# Substitutions in a minibinder against a polyhydroxyalkanoic acid system family protein

The starting design was a 94-residue helical minibinder: DDEDDDEILFIILTIFIRGLVKIADKLEKNEGDFDEKDLEEILKKLEKRVDEIAGKDEKLRKRAKEMYKRFYDFIKEMLREAKERKKKRKEKED

Its target was a polyhydroxyalkanoic acid system family protein from the Terrabacteria group: MPKSTVTVPHTLGKEEALNRLTGLLSQAKAQYGDRITDVHENWTESGGTFSFKAMNFTICGSLDVTDTDVEINGEYPWAAKPFQGTIEATLRERAERLLA

Co-folded model of the target and the binder:
């Protein structure tokens, strides 16, 4: 499966960055509710893992959070590979806005 | 807001992804002997759907055109690889 890694710097500290990120999937569930299913998430003090299905495609990912950076890892279907740059740019843009 | 644009872009992305899977399935079933009429029909329907969803929003249309270019370039590579595999298989059988 194709993988993306996006790292976004921040000045929030680990706890605040994590608090904002834990709302991210909940916001996505509210926004995309009819288009995603089988949502699973597991959060720790320094990150988390998540997975969901969209139109029969399984997407998996993880978050690693430090005091200065958030690393977002995602795995998605092979058919999304030509759009990897677009996916990564969108993720970076959203994370930068969230963590600003 | 940008969140509404992201949802629309997600839909457009899904259309391209489904199109790639459909073309790949046809290539596999036909051992690279793909009907160009079928390809043109798939591309035409896909382009129409994307145009309808992007509407007159120039920001969305620009993003959709970028996605289409990557989609088309990837299809060209898939077709090229399928043709090479068919050629090698034919040489082996001779």

All structures and outcomes here came from computation, not measurement.

The binder lay against the target mainly through helix 1. At one end, its acidic Glu3, Asp6 and Glu7 formed salt bridges with target Arg97, Arg94 and Arg35, respectively. Further along, mostly nonpolar side chains met target Tyr32, Met55, Phe57 and the stretch from Trp78 to Phe83. Helix 3 of the binder also leaned on that stretch, through Met67, Arg70, Phe71 and Phe74.

Each mutant was made from the baseline, meaning the best design so far, and its substitutions were carried forward only if it outperformed that baseline.

1. The predicted grip of the D6E and F74R mutant on the target loosened greatly. Binder Asp6 had paired with target Arg94, and binder Phe74 had rested on target Trp78 and Pro82. No reliable binding arrangement emerged. Putting a charge against those nonpolar rings seemed the harsher change, but the two effects were not separated.

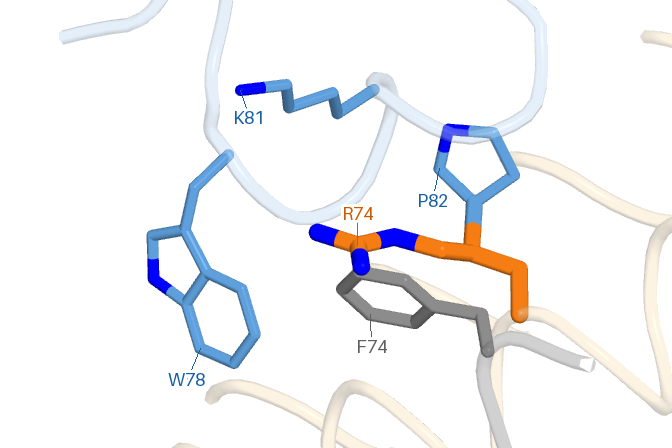
F74R beside target Trp78, Lys81 and Pro82, with the old side chain gray, the new one orange and target residues blue. Here and below, any dashes link polar atoms that lie close in one sampled model; the discussion ignores those that don't recur across predictions.

2. Put simply, L20I with F74L was predicted to make the binder stick far less tightly. Binder Leu20 had touched target Ala79, Pro82 and Phe83, sharing the proline with binder Phe74. The mutant could not be placed with confidence. Both replacements were hydrophobic, suggesting that shape mattered at one or both positions.

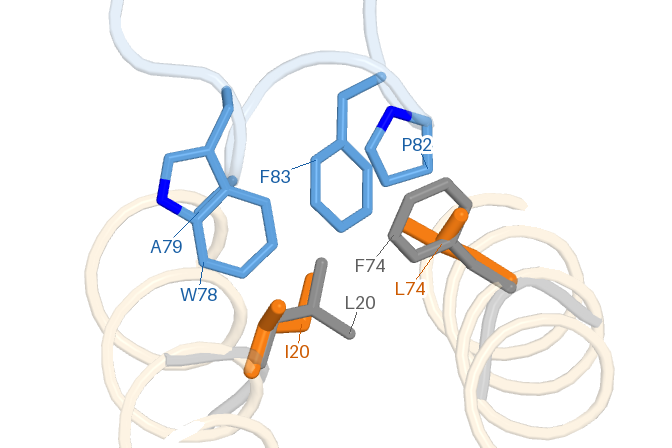
L20I and F74L, overlaid on the earlier pose, near target Trp78, Ala79, Pro82 and Phe83.

3. Under D2E, predicted binding was essentially unaffected. Asp2, in the binder's opening loop, had sat near the like charge of target Glu93. Glutamate kept that neighbor but reached target Arg94 and Arg97, while binder Glu7 gained a backbone hydrogen bond to target Tyr32. Salt bridges so near the chain end were apparently worth little.

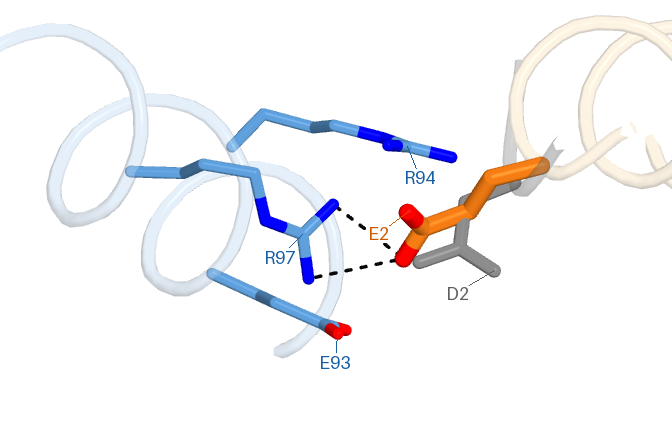
D2E with target Glu93, Arg94 and Arg97.

4. With E7V and F16M in place, the target was expected to be held more weakly. Binder Glu7 had lain against target Tyr32 and Arg35, and binder Phe16 against target Phe83. The new contacts were uncertain, and losing the salt bridge, the aromatic ring or both could have been responsible.

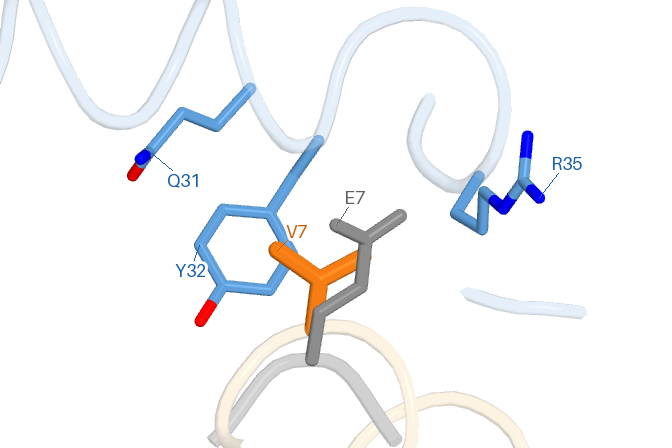
E7V with target Gln31, Tyr32 and Arg35.

5. Modelled binding with R70D worsened. Arg70, on binder helix 3, had leaned on target Pro82, and no dependable pose was found without it. Arginine's long stem can cover a nonpolar ring, a job that short, charged aspartate probably could not do.

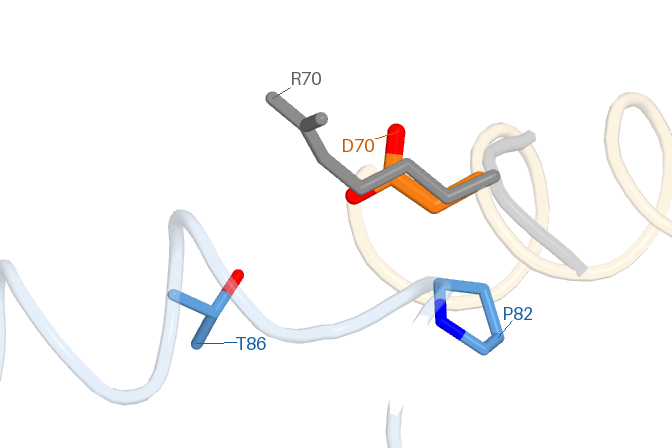
R70D near target Pro82 and Thr86.

6. Predicted binding after D2Q: about the same. Glutamine removed the like-charge pairing with target Glu93 but found no lasting partner, while binder Arg18 gained a contact with target Phe57. Together with D2E, this suggested that the charge at position 2 mattered little.

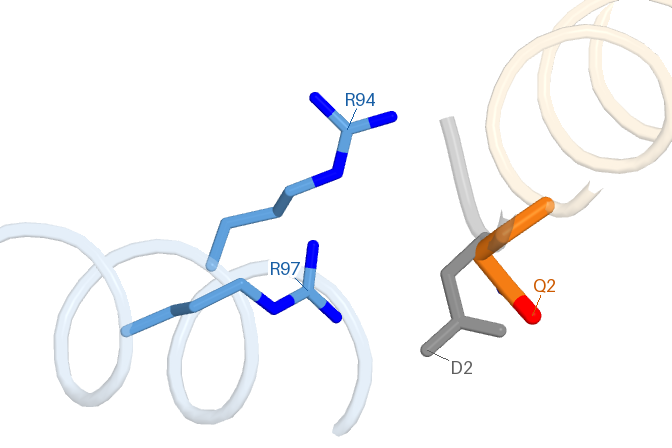
D2Q near target Arg94 and Arg97.

7. The computed grip of the E7N and L20F mutant slackened sharply, and its placement was unresolved. Asparagine gave up the charge that had paired with target Arg35. Phenylalanine may have crowded target Ala79, Pro82 and Phe83 where leucine had fitted, though neither substitution was tested alone.

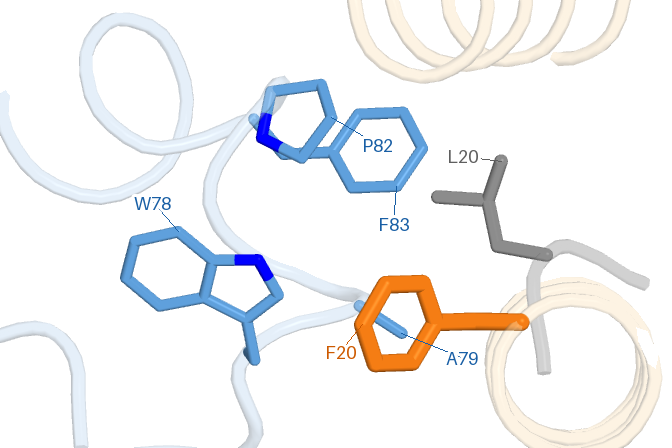
L20F among target Trp78, Ala79, Pro82 and Phe83.

8. In short, L13F with F71S made the modelled binder stick much less tightly. Binder Leu13 and Phe71 had both met target Phe83, from different helices. Enlarging one while making the other small and polar plausibly spoiled the fit around that ring, but there was no trustworthy structure to confirm it.

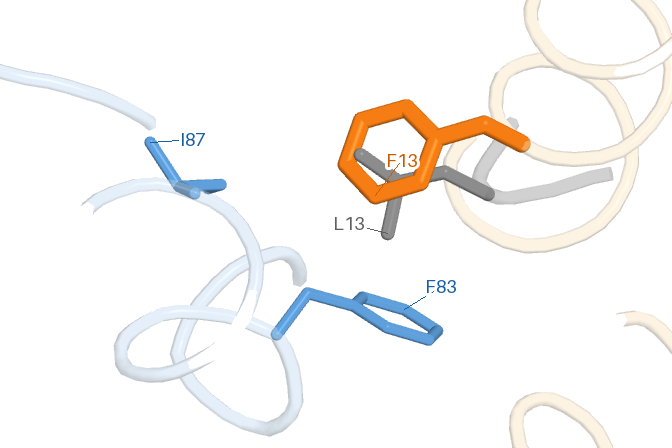
L13F beside target Phe83 and Ile87.

9. Under E3L and F71S, predicted binding was far worse, with no settled pose. Leucine could not reproduce binder Glu3's hydrogen bond to target Gln27 or its salt bridge to target Arg97. F71S had now appeared in two large losses, which cast suspicion on it without isolating it.

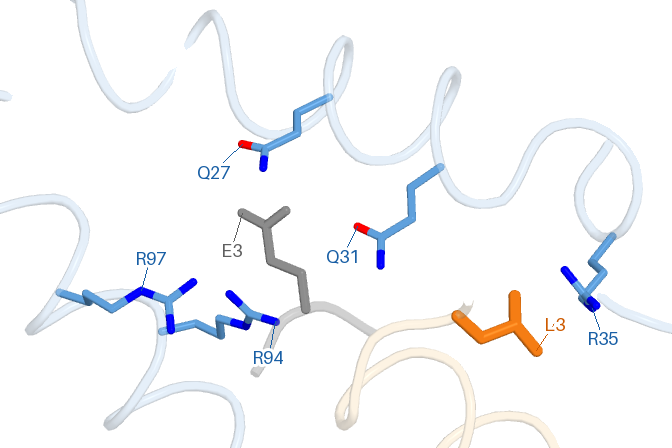
E3L, overlaid on the earlier pose, near target Gln27, Gln31 and Arg97.

10. With F16I, the target was expected to be held far more weakly. Binder Phe16 had pressed against target Phe83, whereas the mutant had no convincing placement. Isoleucine is hydrophobic too, but shorter and branched near the backbone, so the ring's reach and flat face were probably what counted.

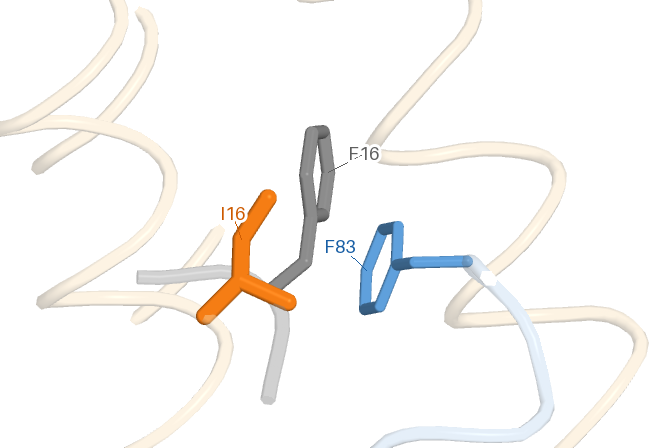
F16I beside target Phe83.

11. Computed binding with E3R held roughly steady. The binder lost hydrogen bonds to target Gln27 and Gln31 and the salt bridge to target Arg97, and the new arginine only grazed Gln31. Tolerance of a full charge reversal implied that these polar contacts had contributed little overall.

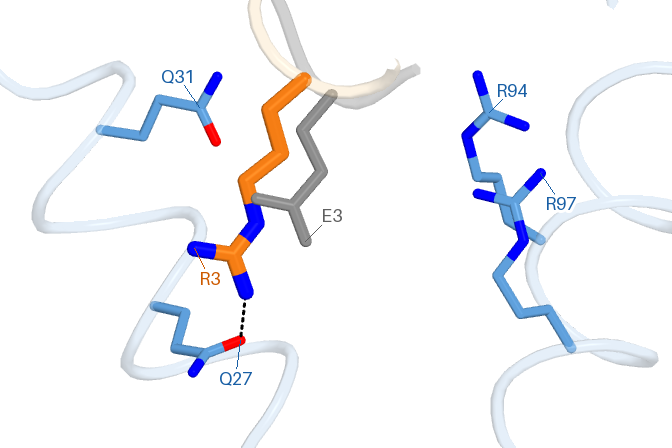
E3R with target Gln27, Gln31, Arg94 and Arg97.

12. Predicted binding after E3D and L20D: greatly reduced, with the new contacts undetermined. Since binder position 3 had tolerated arginine, L20D was the likelier cause. Burying aspartate against target Ala79, Pro82 and Phe83 would strip water from a charge without offering it a partner.

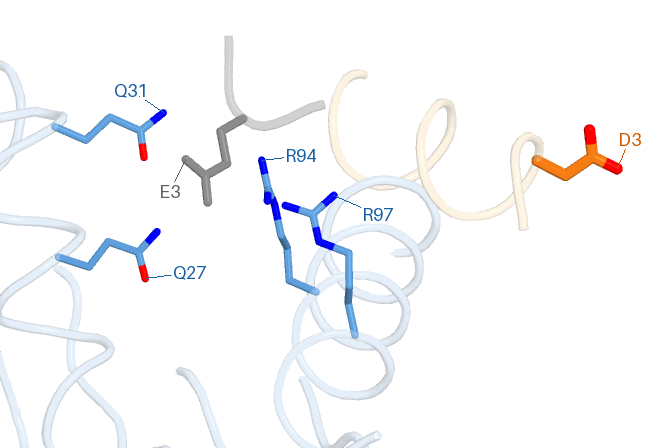
E3D, overlaid on the earlier pose, near target Gln27, Gln31, Arg94 and Arg97.

13. The predicted grip of the E7L mutant tightened. Binder Glu7 had touched target Tyr32 and formed a salt bridge with target Arg35; leucine gave up the bridge and settled against target Gln31 and Tyr32. Nonpolar packing beside the tyrosine ring apparently outweighed the lost charge pair. This mutant became the baseline.

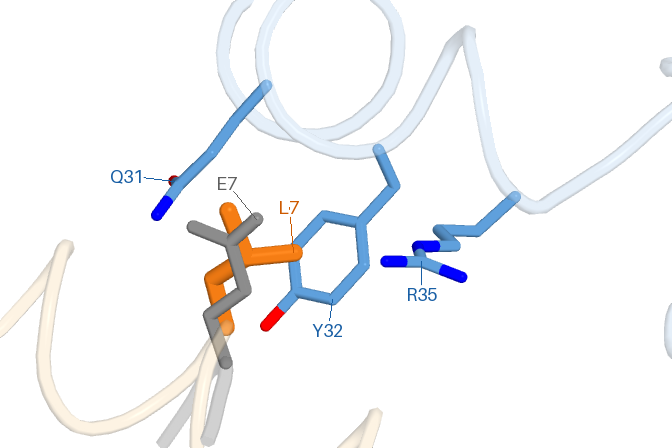
E7L with target Gln31, Tyr32 and Arg35.

14. Put plainly, F71D was predicted to make the binder stick far less tightly. Binder Phe71 had met target Phe83, and the aspartate mutant found no clear seat. This single substitution showed that position 71 was sensitive in itself, probably because a small charged group could not cover the target's ring.

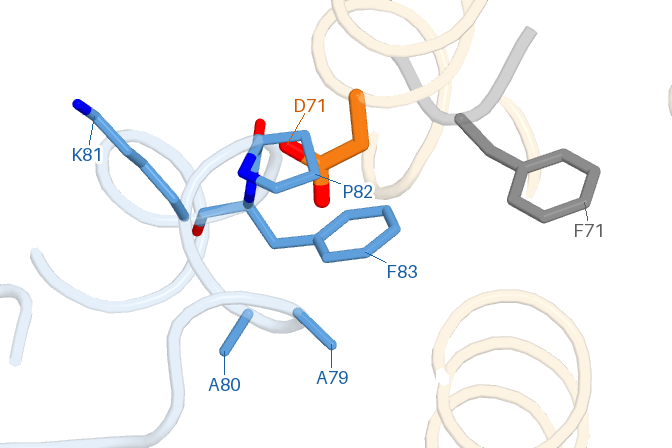
F71D, overlaid on the earlier pose, with target Ala79 through Phe83.

15. Under F16M, modelled binding was much worse, and the pose was uncertain. Flexible methionine, like branched isoleucine earlier, did not stand in for phenylalanine against target Phe83. That strengthened the case for an aromatic ring here and suggested that F16M had contributed to the loss in mutant 4.

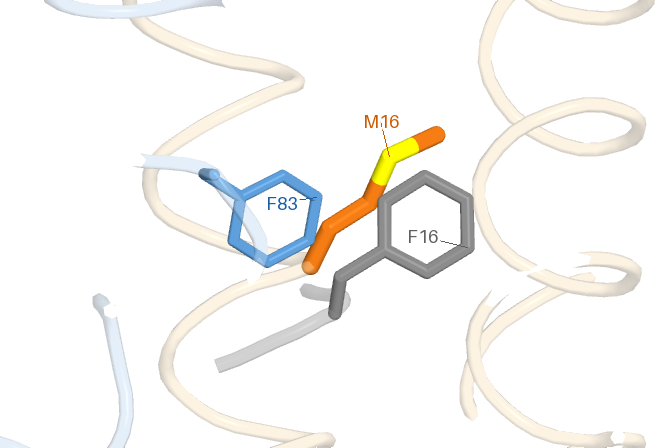
F16M beside target Phe83.

16. With M67L, the target was expected to be held about equally tightly. Leucine kept the contact with target Phe83 and added target Thr86, while binder Leu7 lost target Gln31 and binder Leu13 lost target Ile87. These shifts may have cancelled out. The baseline retained Met67.

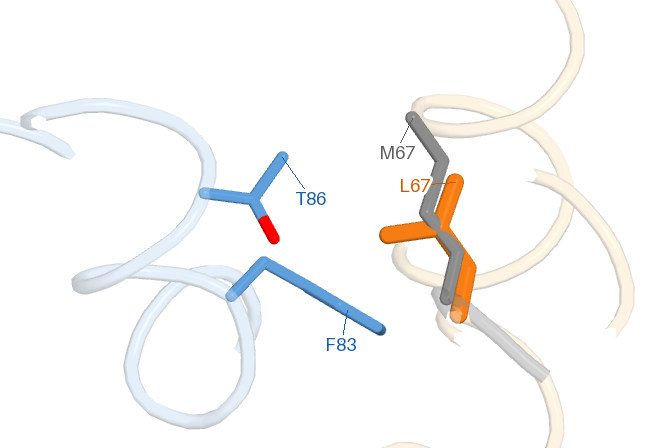
M67L near target Phe83 and Thr86.

17. Predicted binding with D2E and R70D worsened greatly, leaving no reliable arrangement. In this baseline, binder Asp2 had paired with target Arg97, and binder Arg70 still lay on target Pro82. The earlier single substitutions pointed toward R70D, though the contacts did not explain why this drop was larger.

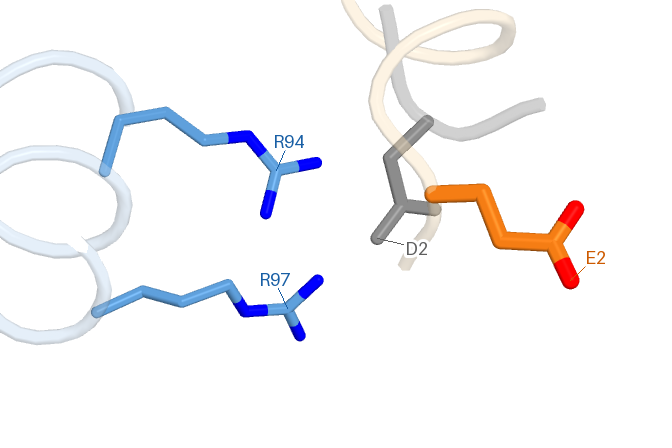
D2E near target Arg94 and Arg97.

18. Computed binding after T14S and V21A: sharply reduced, with no well-defined pose. Binder Thr14 had touched target Met55, and binder Val21 had touched target Phe57 and Trp78. Both substitutions trimmed side chains, and alanine may have left a gap by the aromatic rings, but their shares were unknown.

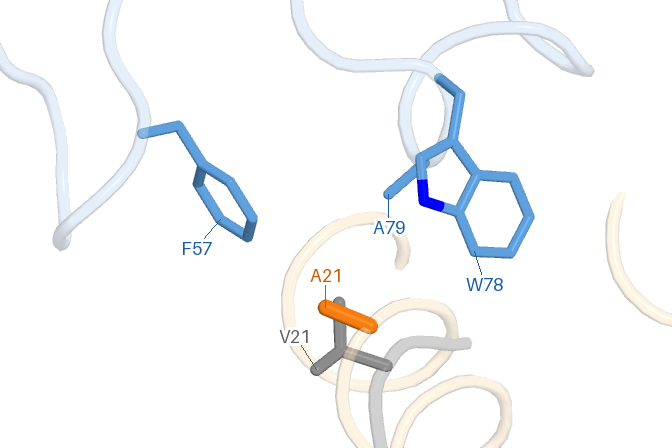
V21A with target Phe57, Trp78 and Ala79.

19. The predicted grip of the I11D and T14S mutant tightened greatly. Binder Ile11 had merely rested against target Arg35, whereas aspartate formed a salt bridge with it, and binder Ser14 kept the contact with target Met55. Binder Glu3, Leu7 and Phe10 gained packing against target Gln31, Arg35 and Met55, respectively, while binder Asp2 and Leu13 lost target Arg97 and Ile87. Giving Arg35 an acidic partner again was a plausible reason, although the gain belonged to the pair. Serine's presence here also pointed to V21A as the problem in mutant 18. Both substitutions were kept.

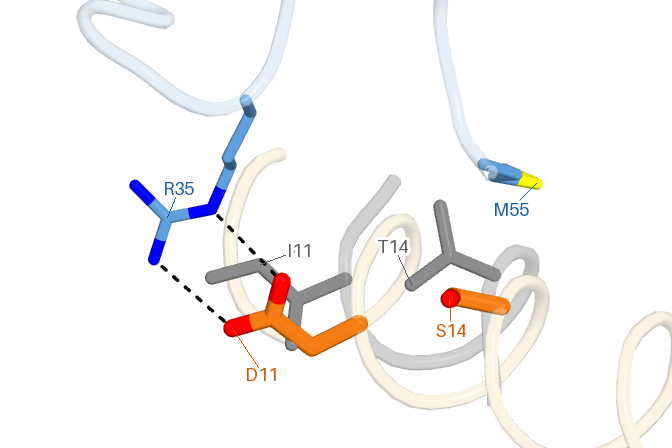
I11D and T14S with target Arg35 and Met55.

The best design carried E7L, I11D and T14S, had a confidently modelled interface, and was predicted to bind far better than the start: DDEDDDLILFDILSIFIRGLVKIADKLEKNEGDFDEKDLEEILKKLEKRVDEIAGKDEKLRKRAKEMYKRFYDFIKEMLREAKERKKKRKEKED

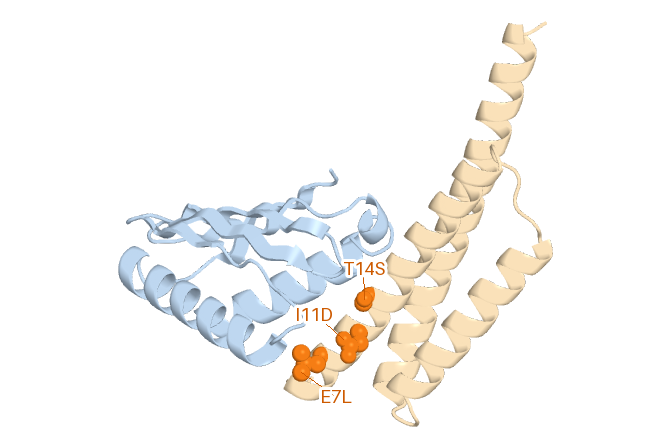
The final complex, with the target pale blue, the binder pale orange and the side chains changed by E7L, I11D and T14S as orange spheres.

The predictions favored a closely fitted, largely nonpolar surface around target Trp78, Pro82 and Phe83. The clearest evidence supported aromatic rings at binder positions 16 and 71 and the long arginine at 70. Binder Leu13, Leu20, Val21 and Phe74 also seemed worth preserving, though they were changed only in double mutants. Binder Ile17 sat centrally but went untested, and position 67 accepted methionine or leucine.

Near target Tyr32, Arg35 and Met55, the favored combination was a nonpolar leucine at binder position 7, an acidic aspartate at 11 and a small serine at 14. Single changes at positions 2 and 3 made little difference. The predictions argued against putting short charged side chains on the target's nonpolar patch, shrinking the residues that covered it, or assuming that any hydrophobic side chain could replace another there.